# Mutating a minibinder against an ArpU family phage regulator

The binder covered a mostly helical surface of its target, an ArpU family phage transcriptional regulator from Bacillaceae. There, a helix near the C-terminus presents aromatic and aliphatic side chains among lysines, bordered by charged residues from the N-terminal region and the middle of the chain.

Target sequence: MLSKGGLALQKEEKQKVEQVLAQYNLDKLTLAYDEMPKVTAQYTLLSTGSSKPFFTQQEDEMKQEQTERQAFLDVIQECINRLSEVERELIVRRYLEEDRFDYQVYMEMMISERQYYRLKTKALAKLHYLMGVAGYIV

Starting minibinder, 64 residues: SEDEFADSEEDEENLEQLKELLKNSKGLSKEEVVDRFLKFMDSSDPSEALIFAFPREVQKYLNQ

Computed backbone of the complex, before any changes:
């Protein structure tokens, strides 16, 4: 059962989950930026006096990108919400807040290193499954 | 070491229980299977080496 190929596959699966979580953080930042007041866009609309095909096309493309980004964020948030409470706290502290190493997280949570890694592995396996079902992991 | 073998009997029980869960989930929606699987993972304590194998078995079932 445990072969060299099995260990390599587990590492790859963990890395894919970590990549999705990193993209989730990046997209949260990108969405917040896109939701900032659109002073430049409003100013451009006021200053053109010509037809609207360019602004309509640009506005549609921005709305489509925001919609896709929001859908990804909603799905990943739901995946995280389906973890147990302690698993969710671990994932949030380790991957979704400021850079922390594993030891900092299990010290903050006041659990042993052994319990921490068992929880982390279970949480990552659940996320790999959920993200795969949602189509964000192949 | 002997610690490597401490979980093997429990892992075999967990795998057998997963197979029974999937057998009993025939005809259920994907969402119901997902919910049952997550509850299974919460109630079990498989070894790290086996815990990633469980989702692969469920994915194979869902892709039928």
């Amino acid at each position: 059962m445990l072969s060299k190929g099995g260990l390599a596959l587990q590492k790859e699966e963990k890395q894919k989950v970590e990549q999705v979580l990193a993209q989730y953080n990046l997209d949260k930042l990108t969405l917040a930026y896109d939701e900032m007041p659109k002073v430049t866009a409003q100013y451009t609309l006021l200053s053109t006096g010509s037809s609207k095909p360019f602004f309509t096309q640009q506005e549609d493309e921005m709305k489509q990108e925001q919609t896709e980004r929001q859908a990804f964020l909603d799905v990943i948030q739901e995946c995280i919400n389906r973890l147990s409470e302690v698993e969710r706290e671990l994932i949030v502290r380790r991957y979704l807040e400021e850079d922390r190493f594993d030891y900092q997280v299990y010290m903050e949570m006041m659990i042993s290193e052994r319990q921490y890694y068992r929880l982390k592995t279970k949480a990552l396996a659940k996320l790999h499954y959920l993200m795969g079902v949602a189509g964000y992991i192949v | 070491s002997e610690d490597e073998f401490a979980d093997s009997e429990e892992d075999e029980e967990n795998l057998e229980q997963l197979k029974e869960l999937l057998k009993n989930s025939k005809g259920l929606s994907k969402e119901e299977v997902v919910d049952r699987f997550l509850k299974f993972m919460d109630s079990s304590d498989p070894s790290e080496a086996l815990i990633f194998a469980f989702p692969r078995e469920v994915q194979k079932y869902l892709n039928q």

The starting design met this surface with its second and third helices and the loop between them. All structures, and all verdicts on whether a mutation helped or hurt binding, came from computation and were not measured. Each candidate was made from the best design so far, called the template, and compared with it. All mutations were in the binder.

## 1. Asp42 to Trp

Asp42 to Trp left the design a far weaker predicted binder. In the template, this helix 2 aspartate formed a salt bridge with target Lys126, although it also lay near the like charge of target Glu87. With tryptophan, the binder could not be placed reliably. Losing the bridge, adding bulk, or both probably outweighed any relief from repulsion.

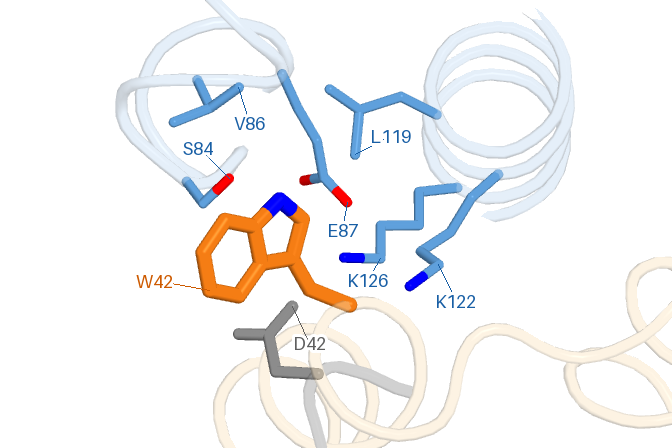
Asp42 to Trp, with the old side chain in gray, the new one in orange, and target residues including Glu87, Lys122 and Lys126 in blue. The close-ups each come from a single predicted structure, whose polar contacts are dashed; some don't hold up in repeat predictions, and the text doesn't count them.

## 2. Gln59 to Leu

Gln59 to Leu strengthened predicted binding to the target. The helix 3 glutamine had only grazed target Tyr129, whereas leucine rested against target Tyr129, Gly132 and Val133. A nonpolar side chain apparently suited this largely nonpolar patch. Elsewhere, binder Val34, Leu38 and Phe52 gained contacts with target Val133, Tyr129 and Thr121, respectively. This candidate became the template.

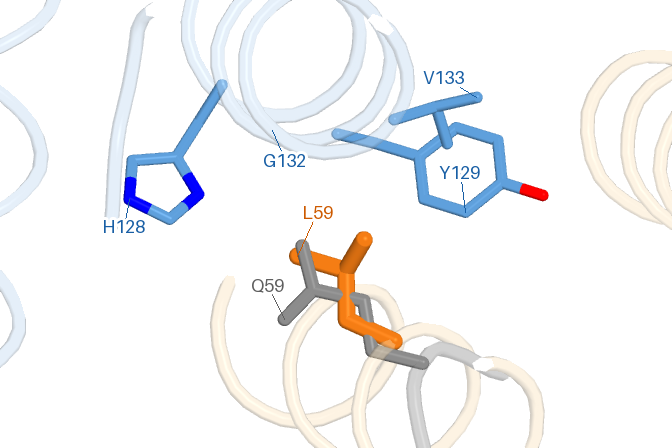
Gln59 to Leu beside target His128, Tyr129, Gly132 and Val133.

## 3. Leu38 to Arg, Ala49 to Trp, Leu62 to Ile

With Leu38 to Arg, Ala49 to Trp and Leu62 to Ile, the modelled complex seemed far more loosely bound. Binder Leu38 in helix 2 had nestled among target Arg82, Lys126, Tyr129 and Leu130. The loop alanine had skimmed target Leu2 and Gln10, and binder Leu62 had touched target Tyr129. No dependable arrangement emerged for the candidate. An arginine beside two positive target residues was a plausible liability, but its effect was not isolated.

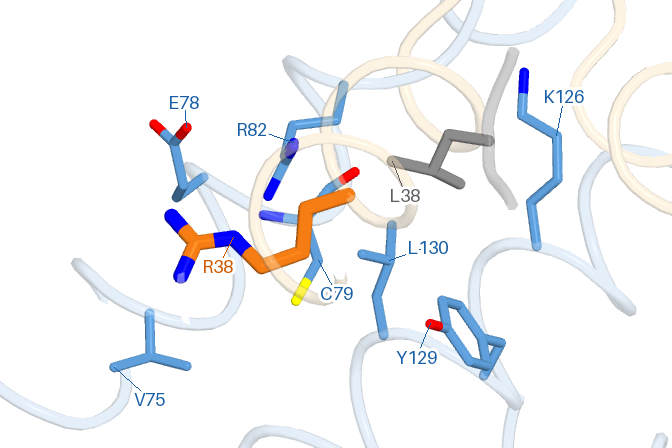
Leu38 to Arg, laid onto the template's pose, near target Arg82, Lys126, Tyr129 and Leu130.

## 4. Leu59 to Glu

Predicted binding after Leu59 to Glu was weaker. Glutamate kept no lasting contact with the target, giving up the leucine's patch of target Tyr129, Gly132 and Val133. The contacts that had arrived elsewhere with leucine also disappeared. Like the original glutamine, glutamate seemed too polar for this spot, and the template kept leucine.

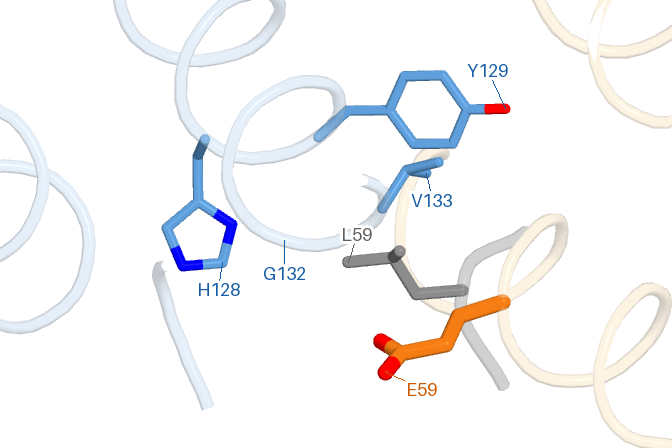
Leu59 to Glu beside target Tyr129, Gly132 and Val133.

## 5. Val34 to Ile

Val34 to Ile made for a weaker binder in the prediction. Both side chains reached target Tyr129 and Val133 from helix 2, so the added carbon found no new partner. Meanwhile, binder Leu38, Ile51 and Arg56 lost their respective contacts with target Tyr129, Thr121 and Leu9. The larger residue may have nudged the helices out of their fit.

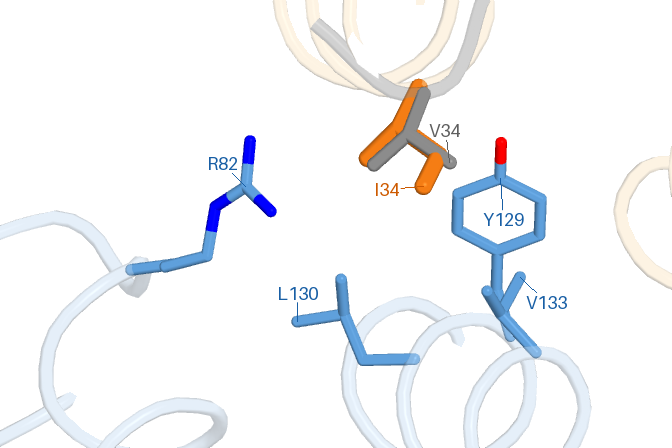
Val34 to Ile near target Arg82, Tyr129, Leu130 and Val133.

## 6. Phe37 to Tyr

Phe37 to Tyr weakened computed binding to the target. Either ring at this helix 2 position leaned on target Tyr129. With tyrosine, however, binder Leu38 parted from target Tyr129 and Leu130, and binder Ile51 from target Lys122. The added hydroxyl gained no hydrogen bond to the target and perhaps disturbed the surrounding packing.

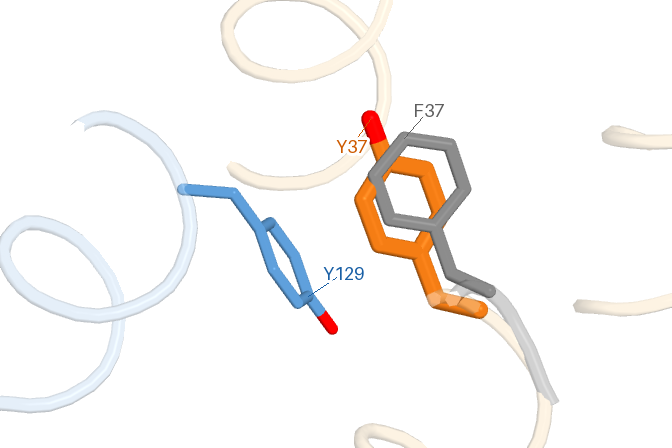
Phe37 to Tyr next to target Tyr129.

## 7. Ser44 to Glu, Phe52 to Glu, Val58 to Met

With Ser44 to Glu, Phe52 to Glu and Val58 to Met, the predicted complex looked much more loosely bound. In the template, Phe52 of helix 3 had lain between two target helices, touching Gln10, Glu13 and Lys14 on one and Thr121, Leu124, Ala125 and His128 on the other. The serine had made a backbone hydrogen bond with target Lys122, and the valine had met target Tyr129. The candidate's placement was uncertain. Replacing an enclosed ring with a charge was probably costly, though the other mutations may have contributed.

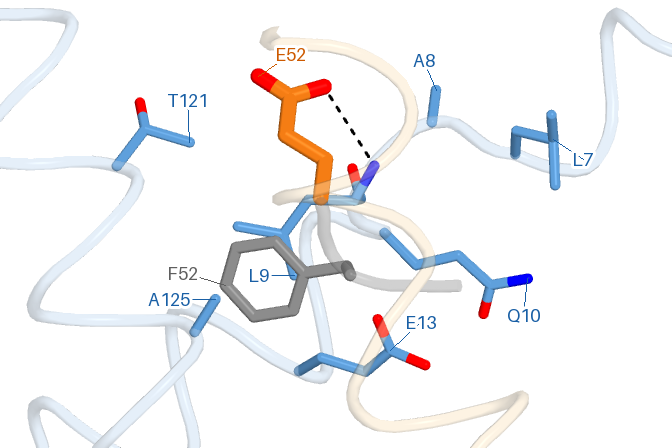
Phe52 to Glu among target residues including Gln10, Glu13, Thr121 and Ala125.

## 8. Phe37 to Leu, Met41 to Phe, Pro55 to Gly

Binding after Phe37 to Leu, Met41 to Phe and Pro55 to Gly was predicted to be weaker. Binder Phe37 and Pro55 had both contacted target Tyr129. The helix 2 methionine had lain against target Lys126 and made a backbone hydrogen bond with target Lys122. The new complex was too uncertain for its contacts to explain the result, and no single mutation could be blamed.

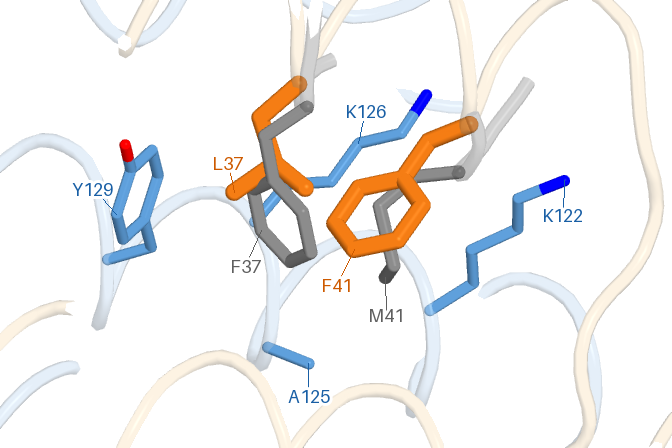
Met41 to Phe and Phe37 to Leu with target Lys122, Ala125, Lys126 and Tyr129.

## 9. Met41 to Thr

Met41 to Thr left a binder expected to be far weaker. Methionine's long side chain had reached target Lys126, whose hydrocarbon stem offers a nonpolar surface. The threonine candidate found no well-defined position on the target. Short, polar and branched near the backbone, threonine probably could not cover that surface, and it may also have destabilized helix 2.

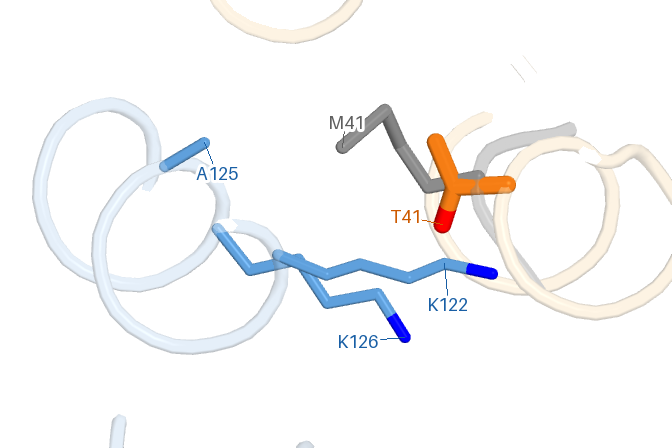
Met41 to Thr facing target Lys122, Ala125 and Lys126.

## 10. Asp42 to Tyr

Asp42 to Tyr greatly weakened predicted binding to the target. As with tryptophan, the charge that paired with target Lys126 was removed, and no trustworthy bound structure resulted. The aspartate's salt bridge therefore looked valuable, although two bulky aromatic replacements could not separate charge from size.

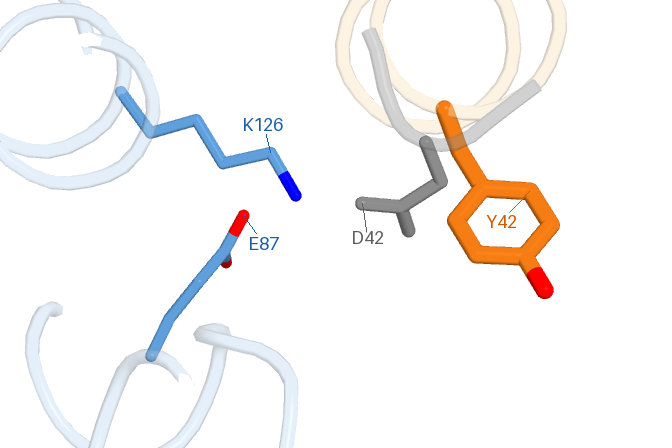
Asp42 to Tyr with target Glu87 and Lys126.

## 11. Val58 to Ser

With Val58 to Ser, the modelled complex seemed far more tightly bound. Valine in helix 3 had offered target Tyr129 only nonpolar contact. Serine stayed against that tyrosine and added a hydrogen bond to it, while binder Glu48 gained a backbone hydrogen bond with target Gln10.

These gains apparently outweighed the loss of the backbone hydrogen bond between binder Ser44 and target Lys122, and of the packing of binder Leu38 and Phe52 against target Tyr129 and Thr121, respectively. The candidate, carrying Ser58 and Leu59, became the template.

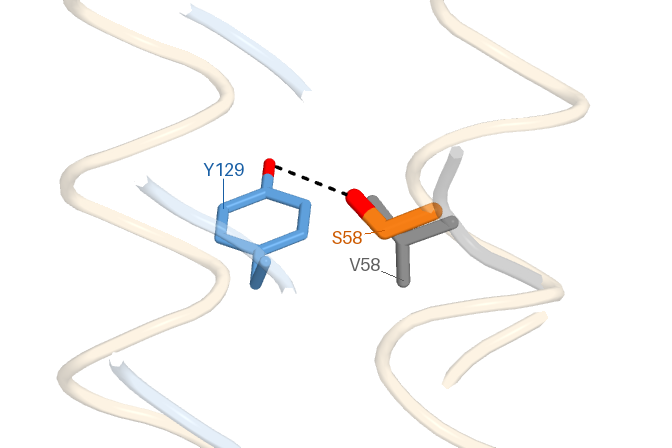
Val58 to Ser next to target Tyr129.

## 12. Glu12 to Gln, Glu48 to Leu, Pro55 to Ala

Computed binding after Glu12 to Gln, Glu48 to Leu and Pro55 to Ala was far weaker. Binder position 12, in helix 1, had no persistent target contact in either form. In the loop, leucine still touched target Thr121 but lacked the backbone hydrogen bond with target Gln10. Alanine kept the proline's contact with target Tyr129 but not with target Ala125. Binder Ile51 also withdrew from target Thr121 and Lys122, and binder Arg56 from target Leu9. The loop and early helix 3 appeared to have loosened, though the cause was not isolated.

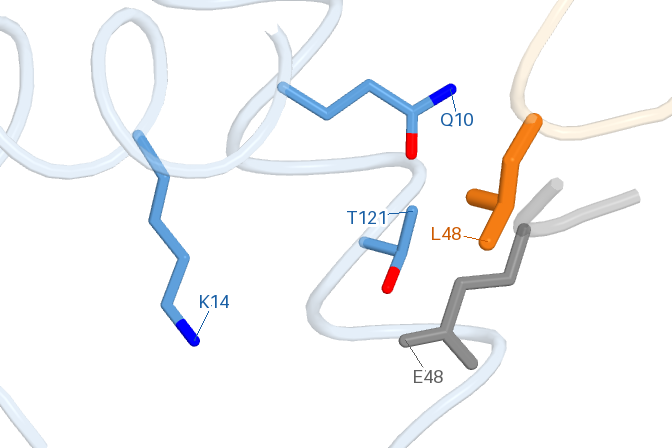
Glu48 to Leu near target Gln10, Lys14 and Thr121.

## 13. Phe52 to Val

Phe52 to Val left the design a much weaker binder by prediction. Valine touched only target Ala8 and Leu9, abandoning the ring's contacts across both target helices. Binder Glu48 lost its hydrogen bond with target Gln10, and binder Ile51 left target Ala125. New packing of binder Met41 against target Lys122 and a backbone hydrogen bond between binder Pro46 and target Arg118 did not compensate. Valine was presumably too small to span the site.

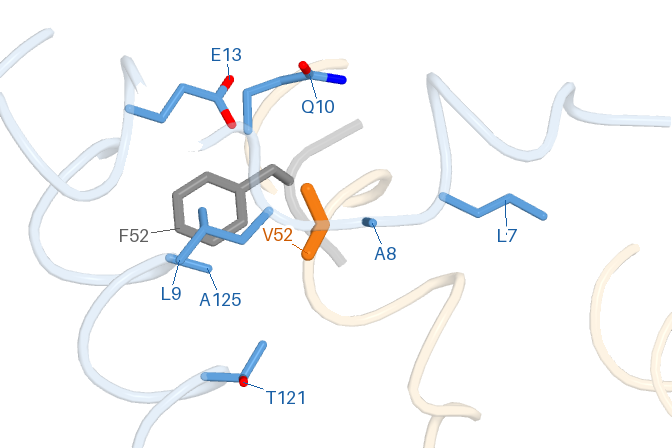
Phe52 to Val among target residues including Ala8, Leu9, Gln10 and Ala125.

## 14. Phe37 to Leu

Phe37 to Leu, this time alone, weakened modelled binding to the target. Leucine still met target Tyr129, and binder Met41 and Phe52 even gained contacts with target Ala125 and Thr121, respectively. The contacts did not explain the decline, although a flat ring may fit against the tyrosine better than a branched chain does.

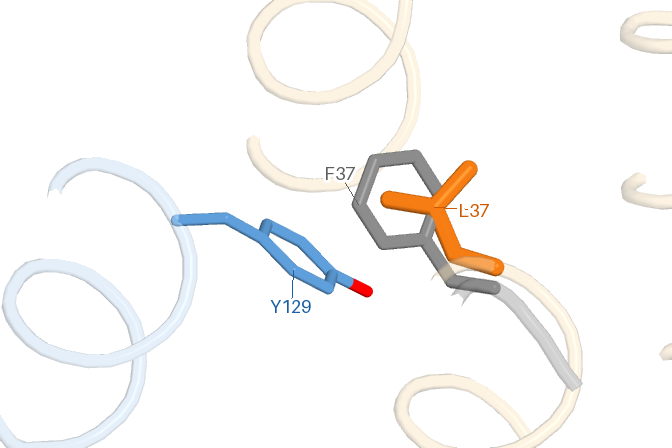
Phe37 to Leu next to target Tyr129.

## 15. Glu48 to Phe, Leu50 to His, Leu59 to Val

With Glu48 to Phe, Leu50 to His and Leu59 to Val, the computed complex appeared far more loosely bound. Phenylalanine lost the glutamate's hold on target Gln10 and Thr121. Histidine found no stable partner where leucine had brushed target Met1 and Gln10, while valine preserved the contacts with target Tyr129, Gly132 and Val133.

The binder shifted as a whole. Its Met41 gained target Ala125 but lost the hydrogen bond with target Lys122, and its Ile51 left target Thr121 and Lys122. The pattern pointed toward the loop mutations without proving them responsible.

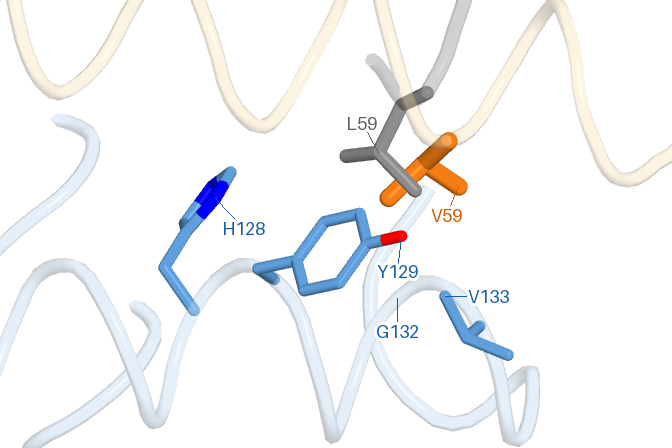
Leu59 to Val beside target Tyr129, Gly132 and Val133.

## 16. Met41 to Phe, Ala49 to Ser, Pro55 to Gly

Predicted binding after Met41 to Phe, Ala49 to Ser and Pro55 to Gly was stronger. Phenylalanine lay against both target Lys122 and Lys126, exchanging the backbone hydrogen bond for broader packing, plausibly along the lysine stems. Serine touched target Leu2 as alanine had. Glycine gave up target Ala125 and scarcely reached target Tyr129, while binder Leu62 gained target Val133.

No mutation could be credited alone. Phe41 and Gly55 had also appeared in the weaker candidate 8, alongside Leu37 and without Ser49 or Ser58, so context seemed to matter. All three mutations entered the template.

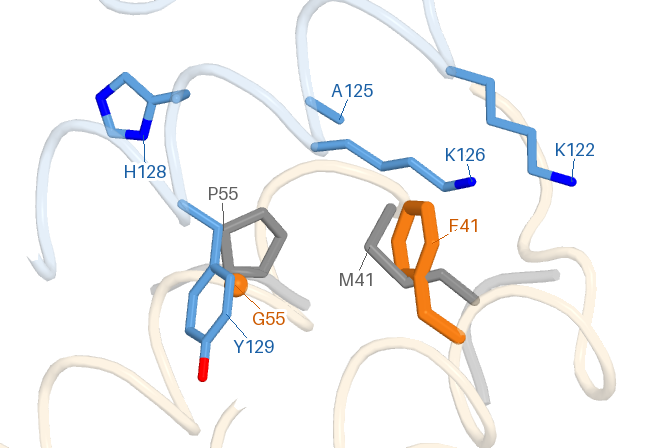
Met41 to Phe and Pro55 to Gly with target Lys122, Ala125, Lys126, His128 and Tyr129.

## 17. Phe52 to Leu

Phe52 to Leu produced a far weaker predicted binder. Of the ring's partners, leucine retained only target Ala125, and otherwise touched target Ala8 and Leu9. The binder moved, bringing its Leu15 onto target Leu2 and its Ser49 into a hydrogen bond with the backbone of target Leu7. In exchange, target Lys122 lost its packing with binder Phe41 and its salt bridge with binder Asp42, and binder Arg56 left target Leu9. Even a larger aliphatic residue than valine apparently could not stand in for the ring.

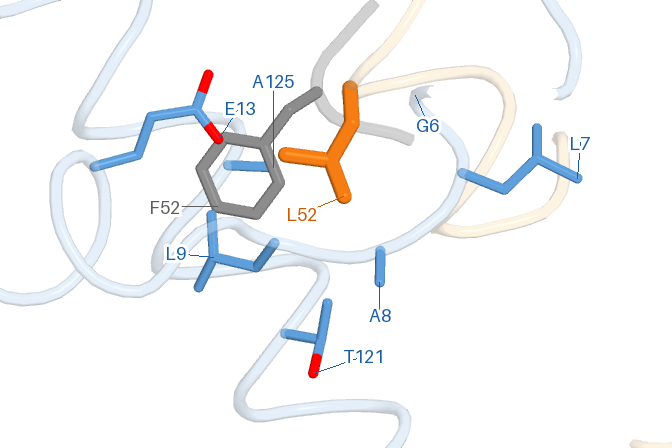
Phe52 to Leu among target residues including Leu7, Ala8, Leu9 and Ala125.

## 18. Phe37 to Lys

Phe37 to Lys sharply weakened expected binding to the target. The ring that had met target Tyr129 gave way to a flexible, charged chain, and the binder had no convincing docked position. A positive charge was probably unwelcome in this mostly nonpolar region near target Arg82. The template stayed unchanged.

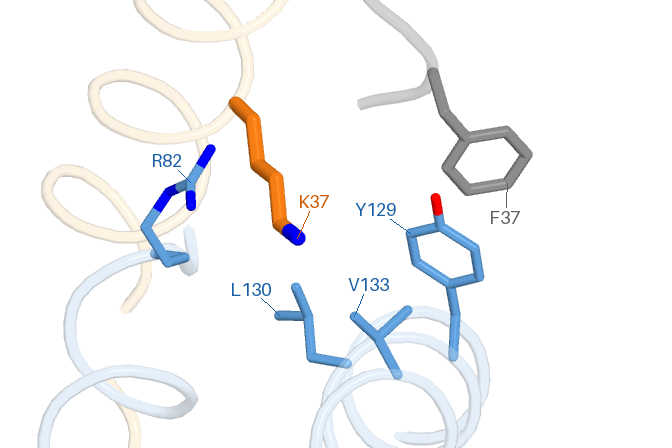
Phe37 to Lys, laid onto the template's pose, near target Arg82, Tyr129, Leu130 and Val133.

## The final design

The best design was candidate 16, which carried Met41 to Phe, Ala49 to Ser, Pro55 to Gly, Val58 to Ser and Gln59 to Leu. It was predicted to bind far better than the starting design, and its interface was modelled with confidence.

Final sequence: SEDEFADSEEDEENLEQLKELLKNSKGLSKEEVVDRFLKFFDSSDPSESLIFAFGRESLKYLNQ

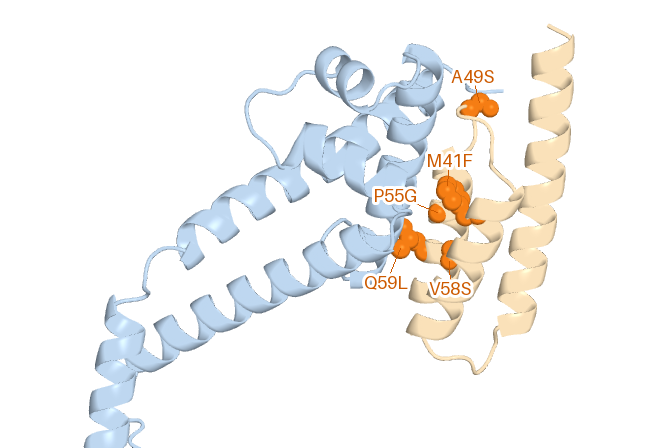
The whole final complex, with the target in pale blue, the binder in pale orange, and side chains that differ from the start as orange spheres.

## What this target wants from a binder

The predictions favored surrounding target Tyr129 and Val133 with closely fitted binder side chains: valine at 34, phenylalanine at 37 and leucine at 59, with a small hydrogen-bonding serine at 58. They strongly favored phenylalanine at binder position 52, bridging the target's N-terminal and C-terminal helices.

At target Lys122 and Lys126, the preferred design combined a large nonpolar residue at binder position 41 with a salt-bridging aspartate at 42. It also kept binder Leu38 and Glu48, which were changed only alongside other mutations. Binder Ile51, and the salt bridges from binder Asp35 and Arg56 to target Arg82 and Glu13, remained in the interface but were never tested by mutation.

On the binder, the predictions disfavored smaller aliphatic residues at 52, bulky aromatics at 42, threonine at 41, polar or acidic residues at 59, and lysine at 37. Even conservative changes beside target Tyr129, such as isoleucine at binder position 34 or tyrosine or leucine at 37, lowered predicted binding.